Shaping a nanobody against a DUF1858 domain

How can a binder cover a greasy patch while also accommodating the positive charges around it? That is the problem posed by this site on a DUF1858 domain-containing protein from Eubacteriales, where a largely helical surface mixes valine, methionine and leucine with lysine and arginine. Every structure here is a computed model, and whether a change helps, harms or preserves binding is likewise judged by computation, not measurement.

Target sequence: MKRIDFKRNLKDLVEEYPEIVGIMQRLGFTEIVKPGMLNTVGRVMTIPKGAMLRGFDIEKIKNEFIKNGFEIIE

Starting nanobody: QVQLVETGGGLVQAGGSLRLSCATSGFTFDYFLPGWYRQAPGKERELVASILSDGSTDYADSVKGRFTISRDNAKNTISLEMNSLKPDDTAVYYCNIIDLTTFKPVNWGQGTQVTVSS

Here is the predicted structure of the unmutated complex.
């Protein structure tokens, strides 16, 4: 089971698990996963922070990662 | 309209310090990511430091421990305190602000030249 640490910044998570780009896109995080944004915004952004800023339901996001085989570390 | 004015650059000896300031207008901090960037001759512009609304900061590895980004929402300013300057820090420094809802930077300003002599 793949472990994803929601405390880590998004750039580091995408480097470890490139497949999460598709998951993030389906959840509505389409712009931040582009390389230019990952190398700037993605260095300070985490999934929970992005959810809060966008008004997304963090529990829905967690469930999507679980469905895709991740164990979430918080 | 967001406008950016960078000040505080100059010529300084290696080991010296400078404080850059960026006067901003026309934005609120909560949905933006302010940052400082630099561009040396013949190189691409690179992110030096950024600060998120919750106080989280990020620094390029090359400046970690030497530079500090800060913000003052009441004065609409973003600052970069630069200590222990090295010749490799020589560049034009720019502030910019990324809109976290559109992921677009604002228009780039003129920048401020920092020159560090050995």
């Amino acid at each position: 089971m793949k472990r994803i640490d929601f405390k880590r910044n998004l750039k580091d998570l995408v480097e470890e698990y490139p497949e999460i780009v598709g998951i993030m896109q389906r959840l509505g995080f389409t712009e931040i996963v582009k390389p230019g944004m990952l190398n700037t915004v993605g260095r300070v952004m985490t999934i929970p922070k992005g959810a809060m800023l966008r008004g997304f339901d963090i529990e829905k996001i967690k469930n999507e990662f679980i469905k895709n085989g991740f164990e979430i570390i918080e | 309209q967001v406008q950016l004015v960078e000040t505080g650059g100059g010529l300084v000896q290696a080991g010296g310090s400078l404080r850059l300031s960026c006067a901003t207008s026309g934005f609120t901090f909560d949905y933006f990511l302010p940052g400082w960037y630099r561009q040396a001759p013949g190189k691409e512009r690179e992110l030096v430091a950024s600060i998120l609304s919750d106080g989280s900061t990020d620094y390029a590895d090359s400046v970690k421990g030497r530079f500090t980004i800060s913000r003052d929402n009441a004065k609409n300013t973003i600052s970069l305190e630069m200590n222990s300057l090295k010749p490799d820090d020589t560049a034009v420094y720019y502030c910019n602000i990324i809109d976290l809802t559109t992921f677009k930077p604002v228009n780039w300003g003129q920048g401020t030249q920092v020159t560090v002599s050995s």

Residues are numbered sequentially along each chain, not by an antibody scheme. Each trial alters the template, meaning the best design so far, which at first is the starting nanobody.

Problem: Compared with the template, does Y31H/L33D/L100D improve predicted binding?

Solution: No, predicted binding declines, and the template stays. In the template, the binder's Y31 in CDR1 rests against target L53, its L33 against target V41 and V44, and its L100 in CDR3 against target V41. The variant cannot be placed reliably. Burying carboxylates against valines is probably costly, though the three changes cannot be judged separately.

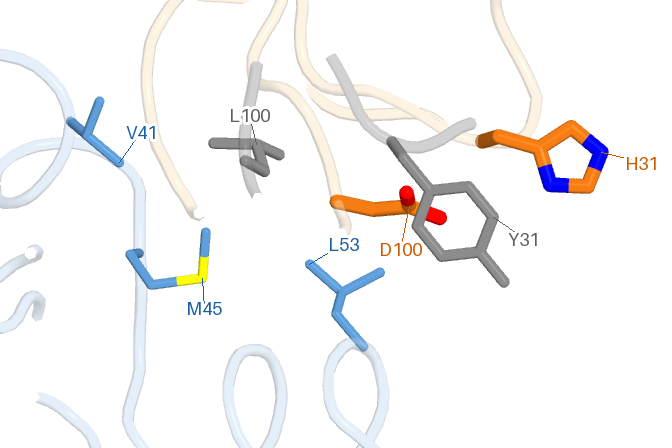
L100D and Y31H near target V41, M45 and L53, with old side chains gray, new ones orange and target residues blue. Throughout, dashed lines are the polar contacts of just the one model drawn; some don't hold up in repeat predictions, and the text doesn't count them.

Problem: Does S50L strengthen binding in the model?

Solution: No, predicted binding stays about the same, so the change is dropped. The CDR2 serine only grazes target V44, whereas leucine lies against both T40 and V44. However, the binder's S56 loses its hydrogen bond to target K49, and its D58 loses contact with V44. Gains and losses may cancel.

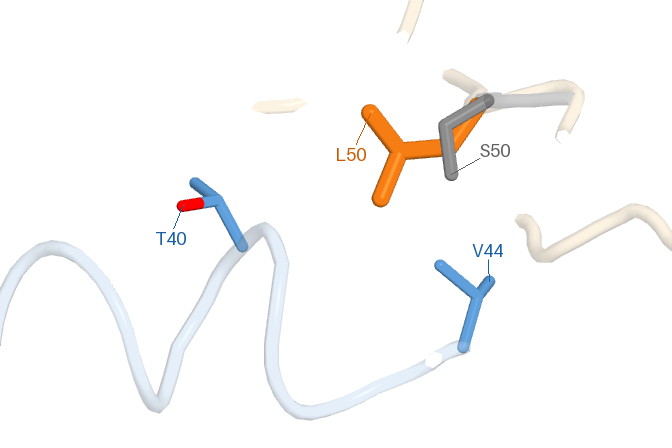
S50L beside target T40 and V44.

Problem: If F103M goes into the binder, is the modelled complex more or less stable?

Solution: More stable, and F103M joins the template. At this CDR3 position, methionine meets the same target residues as phenylalanine: E31, I32, M37 and V41. The contacts alone do not explain the gain, but a flexible chain may fit this mostly nonpolar surface better than a rigid ring.

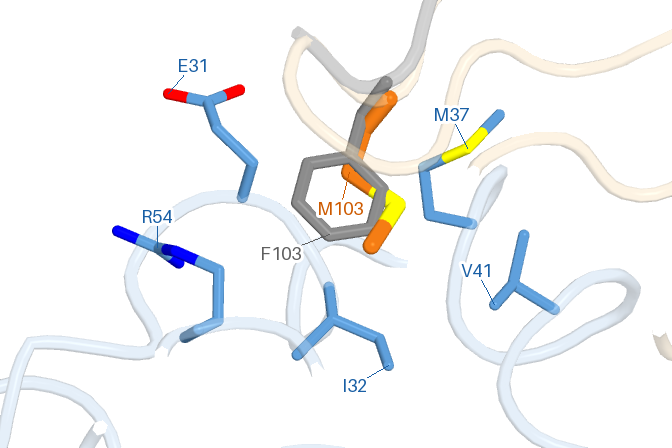
F103M with target E31, I32, M37, V41 and R54.

Problem: Is L52Y predicted to bind better than the template?

Solution: No, predicted binding falls sharply, and leucine stays. The template's L52, in CDR2, nestles against target M45 and K49. With tyrosine, no dependable binding arrangement emerges, which suggests that the space suits an aliphatic chain but not a large ring with a hydroxyl.

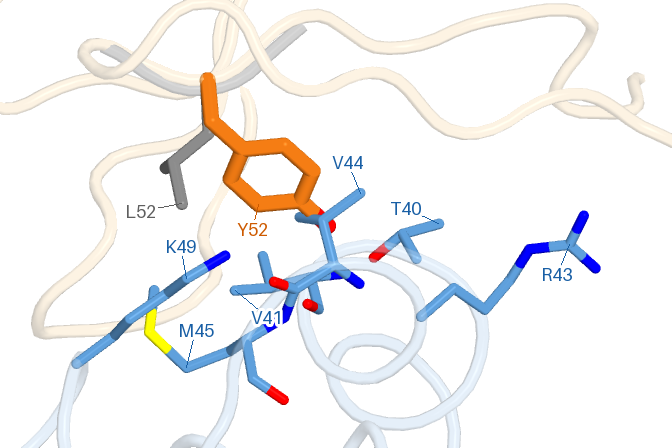
L52Y, with the variant laid onto the earlier design's pose, near target V44, M45 and K49.

Problem: Does D54Q tighten the computed binding?

Solution: No, it is predicted to weaken, and the change is set aside. The binder's D54, in CDR2, forms a salt bridge with target K49. Neutral glutamine cannot reproduce that pairing, and the variant's placement is uncertain. The lost charge may matter in this particular template.

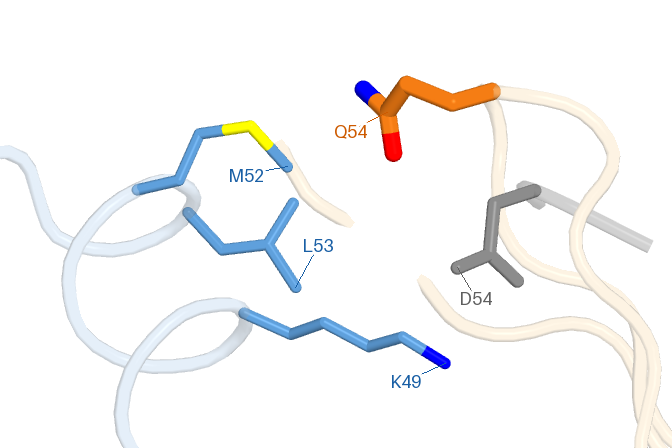
D54Q near target K49, M52 and L53.

Problem: With P105R in the binder, should we expect a more or less stable complex?

Solution: More stable, by prediction, so P105R is carried forward. The CDR3 proline makes no consistent contact with the target, and arginine only brushes target T40. So faint a contact hardly explains the gain. Removing proline's backbone restraint might let the loop settle differently.

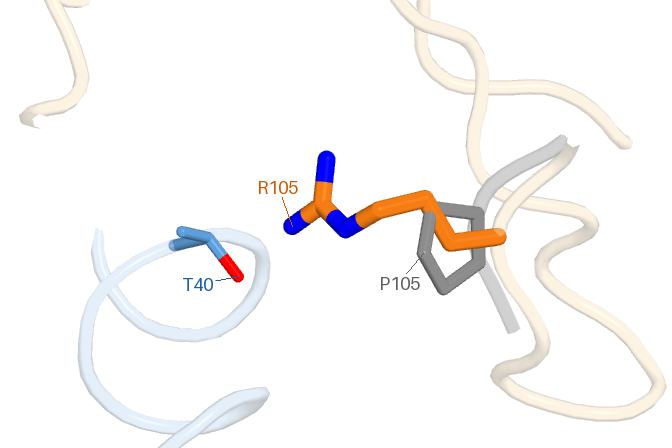
P105R beside target T40.

Problem: Set against the template, does Y31F/L52Y improve predicted binding?

Solution: No, it declines steeply, and neither change is kept. The template's Y31 lies against target L53 and its L52 against target K49, but the variant finds no convincing position. L52Y alone was already very damaging, so it is the likely cause, and we learn little about phenylalanine at binder position 31.

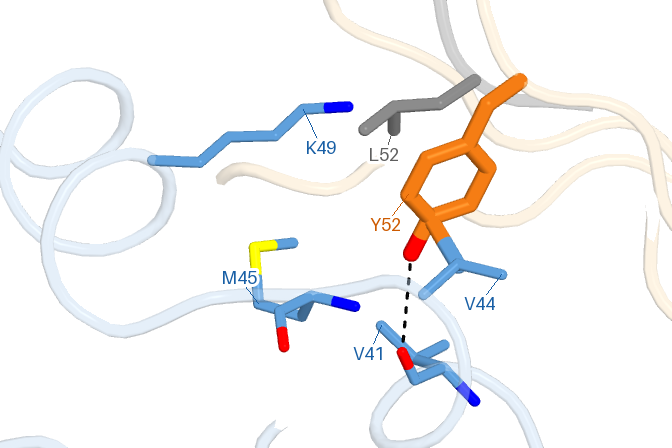
L52Y with target V41, V44, M45 and K49.

Problem: Does D54Q strengthen modelled binding now that the template carries P105R?

Solution: No, predicted binding stays about the same, and aspartate remains. The salt bridge to target K49 disappears, and glutamine finds no lasting partner. The binder's L52 trades contact with K49 for target V44, and its S56 loses the hydrogen bond to K49. Taken together, the D54Q trials suggest that this salt bridge's value depends on the rest of the binder, although glutamine helps in neither.

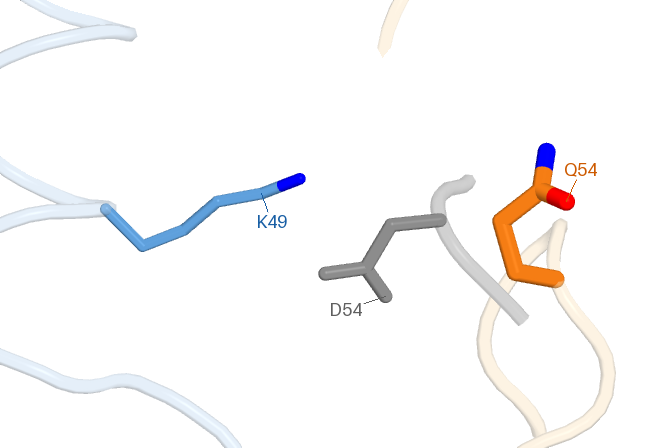
D54Q beside target K49.

Problem: If L33W/T101E goes in, is the computed complex more or less stable?

Solution: Much less stable, and the template stands. The binder's L33 sits against target V41 and V44, while its T101, in CDR3, just reaches target R54. The variant has no trustworthy placement. Glutamate could in principle pair with arginine, so crowding of the valines by tryptophan is the more tempting explanation, but neither change is tested alone.

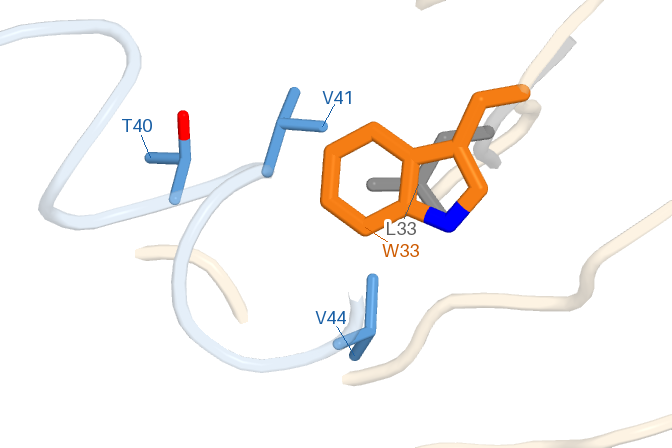
L33W with target T40, V41 and V44.

Problem: Does the S53D/T101I version improve on the template's predicted binding?

Solution: Yes, predicted binding improves, and both changes enter the template. The binder's S53, in CDR2, has no regular partner, whereas aspartate forms a salt bridge with target K49. Threonine at binder position 101 skims target R54, and isoleucine skims both L53 and R54. The binder's S56 loses its hydrogen bond to K49. Either the new charge pair or the added nonpolar surface could be responsible, or both.

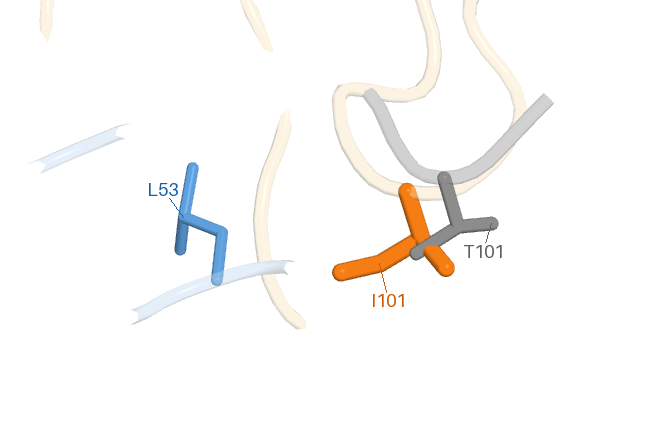
T101I beside target L53.

Problem: Does I101R make binding stronger in the model?

Solution: No, predicted binding gets weaker, so isoleucine stays. Both side chains touch target L53 and R54 only lightly, so the contacts do not show why. Arginine plausibly suffers from bringing a positive charge near the target's own R54.

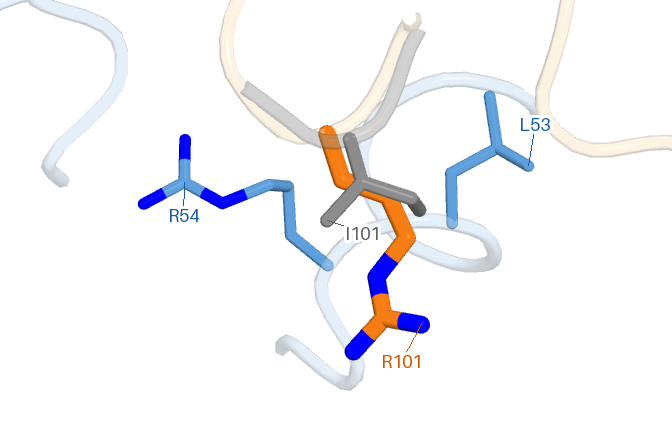
I101R with target L53 and R54.

Problem: Would Y31L leave the modelled complex more or less stable?

Solution: Less stable, and tyrosine is retained. The binder's tyrosine lies firmly against target L53, while leucine only just reaches it. Being nonpolar is apparently not enough here, and the ring's reach and breadth probably count.

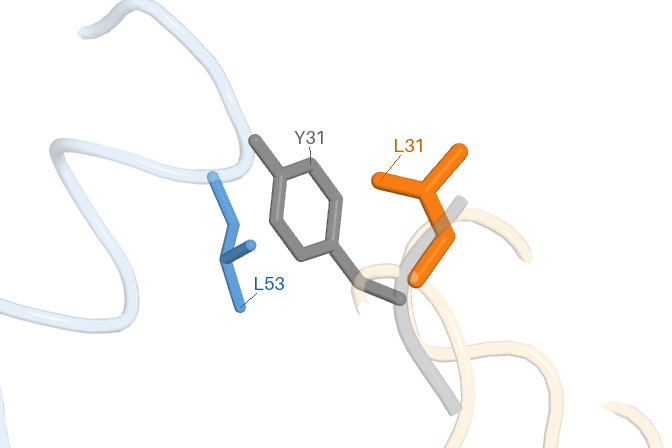
Y31L beside target L53.

Problem: Relative to the template, is D53H/L100G predicted to improve binding?

Solution: No, predicted binding drops greatly, and both changes are discarded. The template's D53 pairs with target K49, and its L100 now contacts target V41, M45 and L53. Histidine removes the negative charge and glycine removes the side chain entirely, and the variant cannot be positioned with confidence. Either loss could contribute.

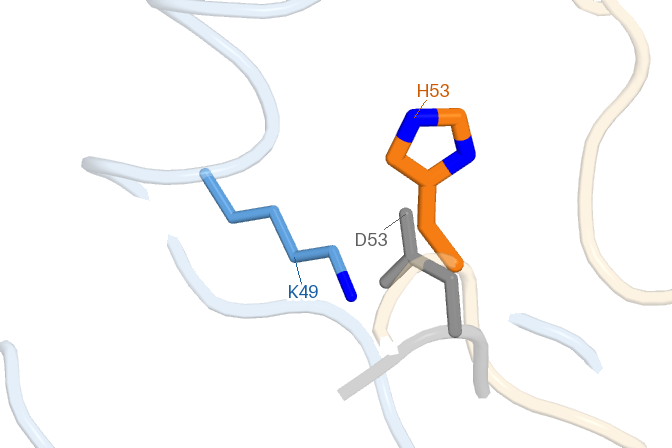
D53H beside target K49.

Problem: Does L33V/D53G/L100K strengthen the computed binding?

Solution: No, it is predicted to be far weaker, and the template is unchanged. No reliable complex emerges. Valine shortens the binder's reach toward target V41 and V44, glycine removes a salt bridge to target K49, and lysine brings charge to the greasy surface of target V41, M45 and L53. Each is a plausible liability, but we cannot divide the blame.

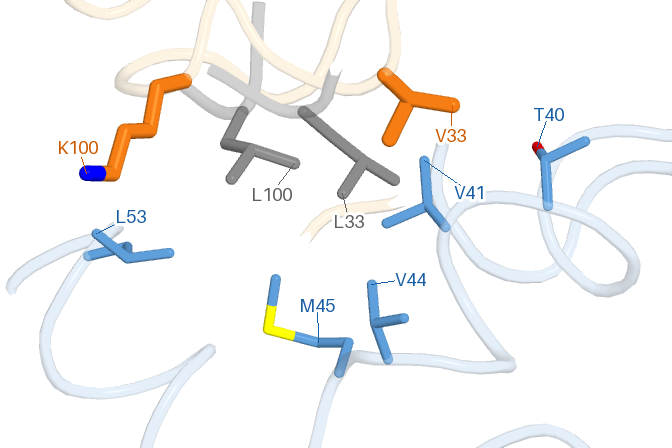
L33V and L100K with target T40, V41, V44, M45 and L53.

Problem: If L100I goes into the binder, do we expect a more or less stable complex?

Solution: Less stable in the model, so leucine stays. Isoleucine keeps the contacts with target V41 and L53 but loses M45. The two side chains have the same atoms, so shape appears to matter: branching closer to the backbone may leave this patch incompletely covered.

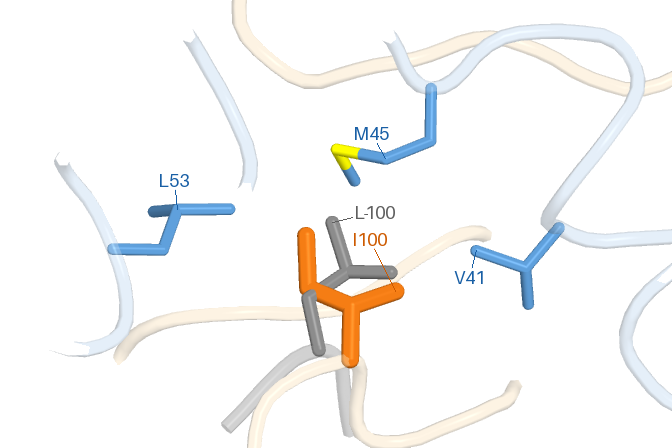
L100I with target V41, M45 and L53.

Problem: Compared with the template, does P34M/L52M/S56T improve predicted binding?

Solution: Yes, it improves, and all three changes are adopted. Binder position 34, in CDR1, has no persistent target contact before or after. Methionine at binder position 52 keeps leucine's contacts with target V44 and K49. In CDR2, T56 settles against V44, where serine had no steady partner. Elsewhere, the binder's L100 and I101 gain backbone hydrogen bonds to target R54, while its L33 loses contact with V44. This suggests a small readjustment across the interface, which cannot be credited to any single change.

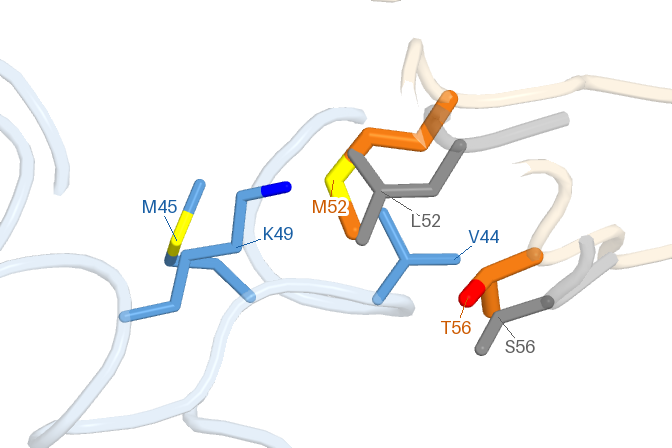
L52M and S56T with target V44, M45 and K49.

That design is the best overall. It carries P34M/L52M/S53D/S56T/T101I/F103M/P105R, is predicted to bind far better than the starting nanobody, and has a confidently modelled interface.

Final nanobody: QVQLVETGGGLVQAGGSLRLSCATSGFTFDYFLMGWYRQAPGKERELVASIMDDGTTDYADSVKGRFTISRDNAKNTISLEMNSLKPDDTAVYYCNIIDLITMKRVNWGQGTQVTVSS

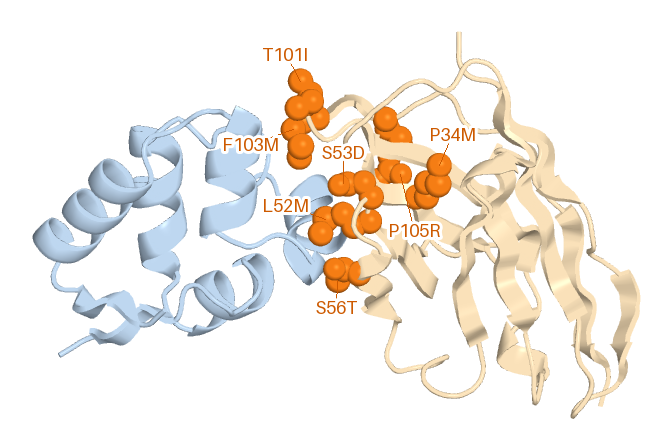
The whole final complex, with the target pale blue, the binder pale orange and side chains that differ from the start shown as orange spheres.

What, then, does this target want? The predictions favor closely fitted nonpolar side chains over its greasy patch. On the binder, that means leucine at 100 against target V41, M45 and L53, tyrosine at 31 against target L53, and methionine at 103 against target E31, I32, M37 and V41. Binder position 52 accepts leucine or methionine beside target V44 and K49. The binder's L33, L47, T56 and I98 complete the cover over target M37, T40, V41 and V44, though none is tested alone.

Around that patch, the favored design meets positive charges with acids and backbone atoms. The binder's D53 and D54 pair with target K49, although D54 can be dispensable. Its D58 and Y59 backbone engage target R43, and the backbone at 100 and 101 bonds to target R54. Arginine is preferred to proline at binder position 105, for unclear reasons.

The predictions disfavor tyrosine at binder position 52, leucine at 31, isoleucine at 100 and arginine at 101. Less certainly, since these changes come in combinations, they warn against charging, shrinking or enlarging the leucines at 33 and 100, and against removing the acid at 53.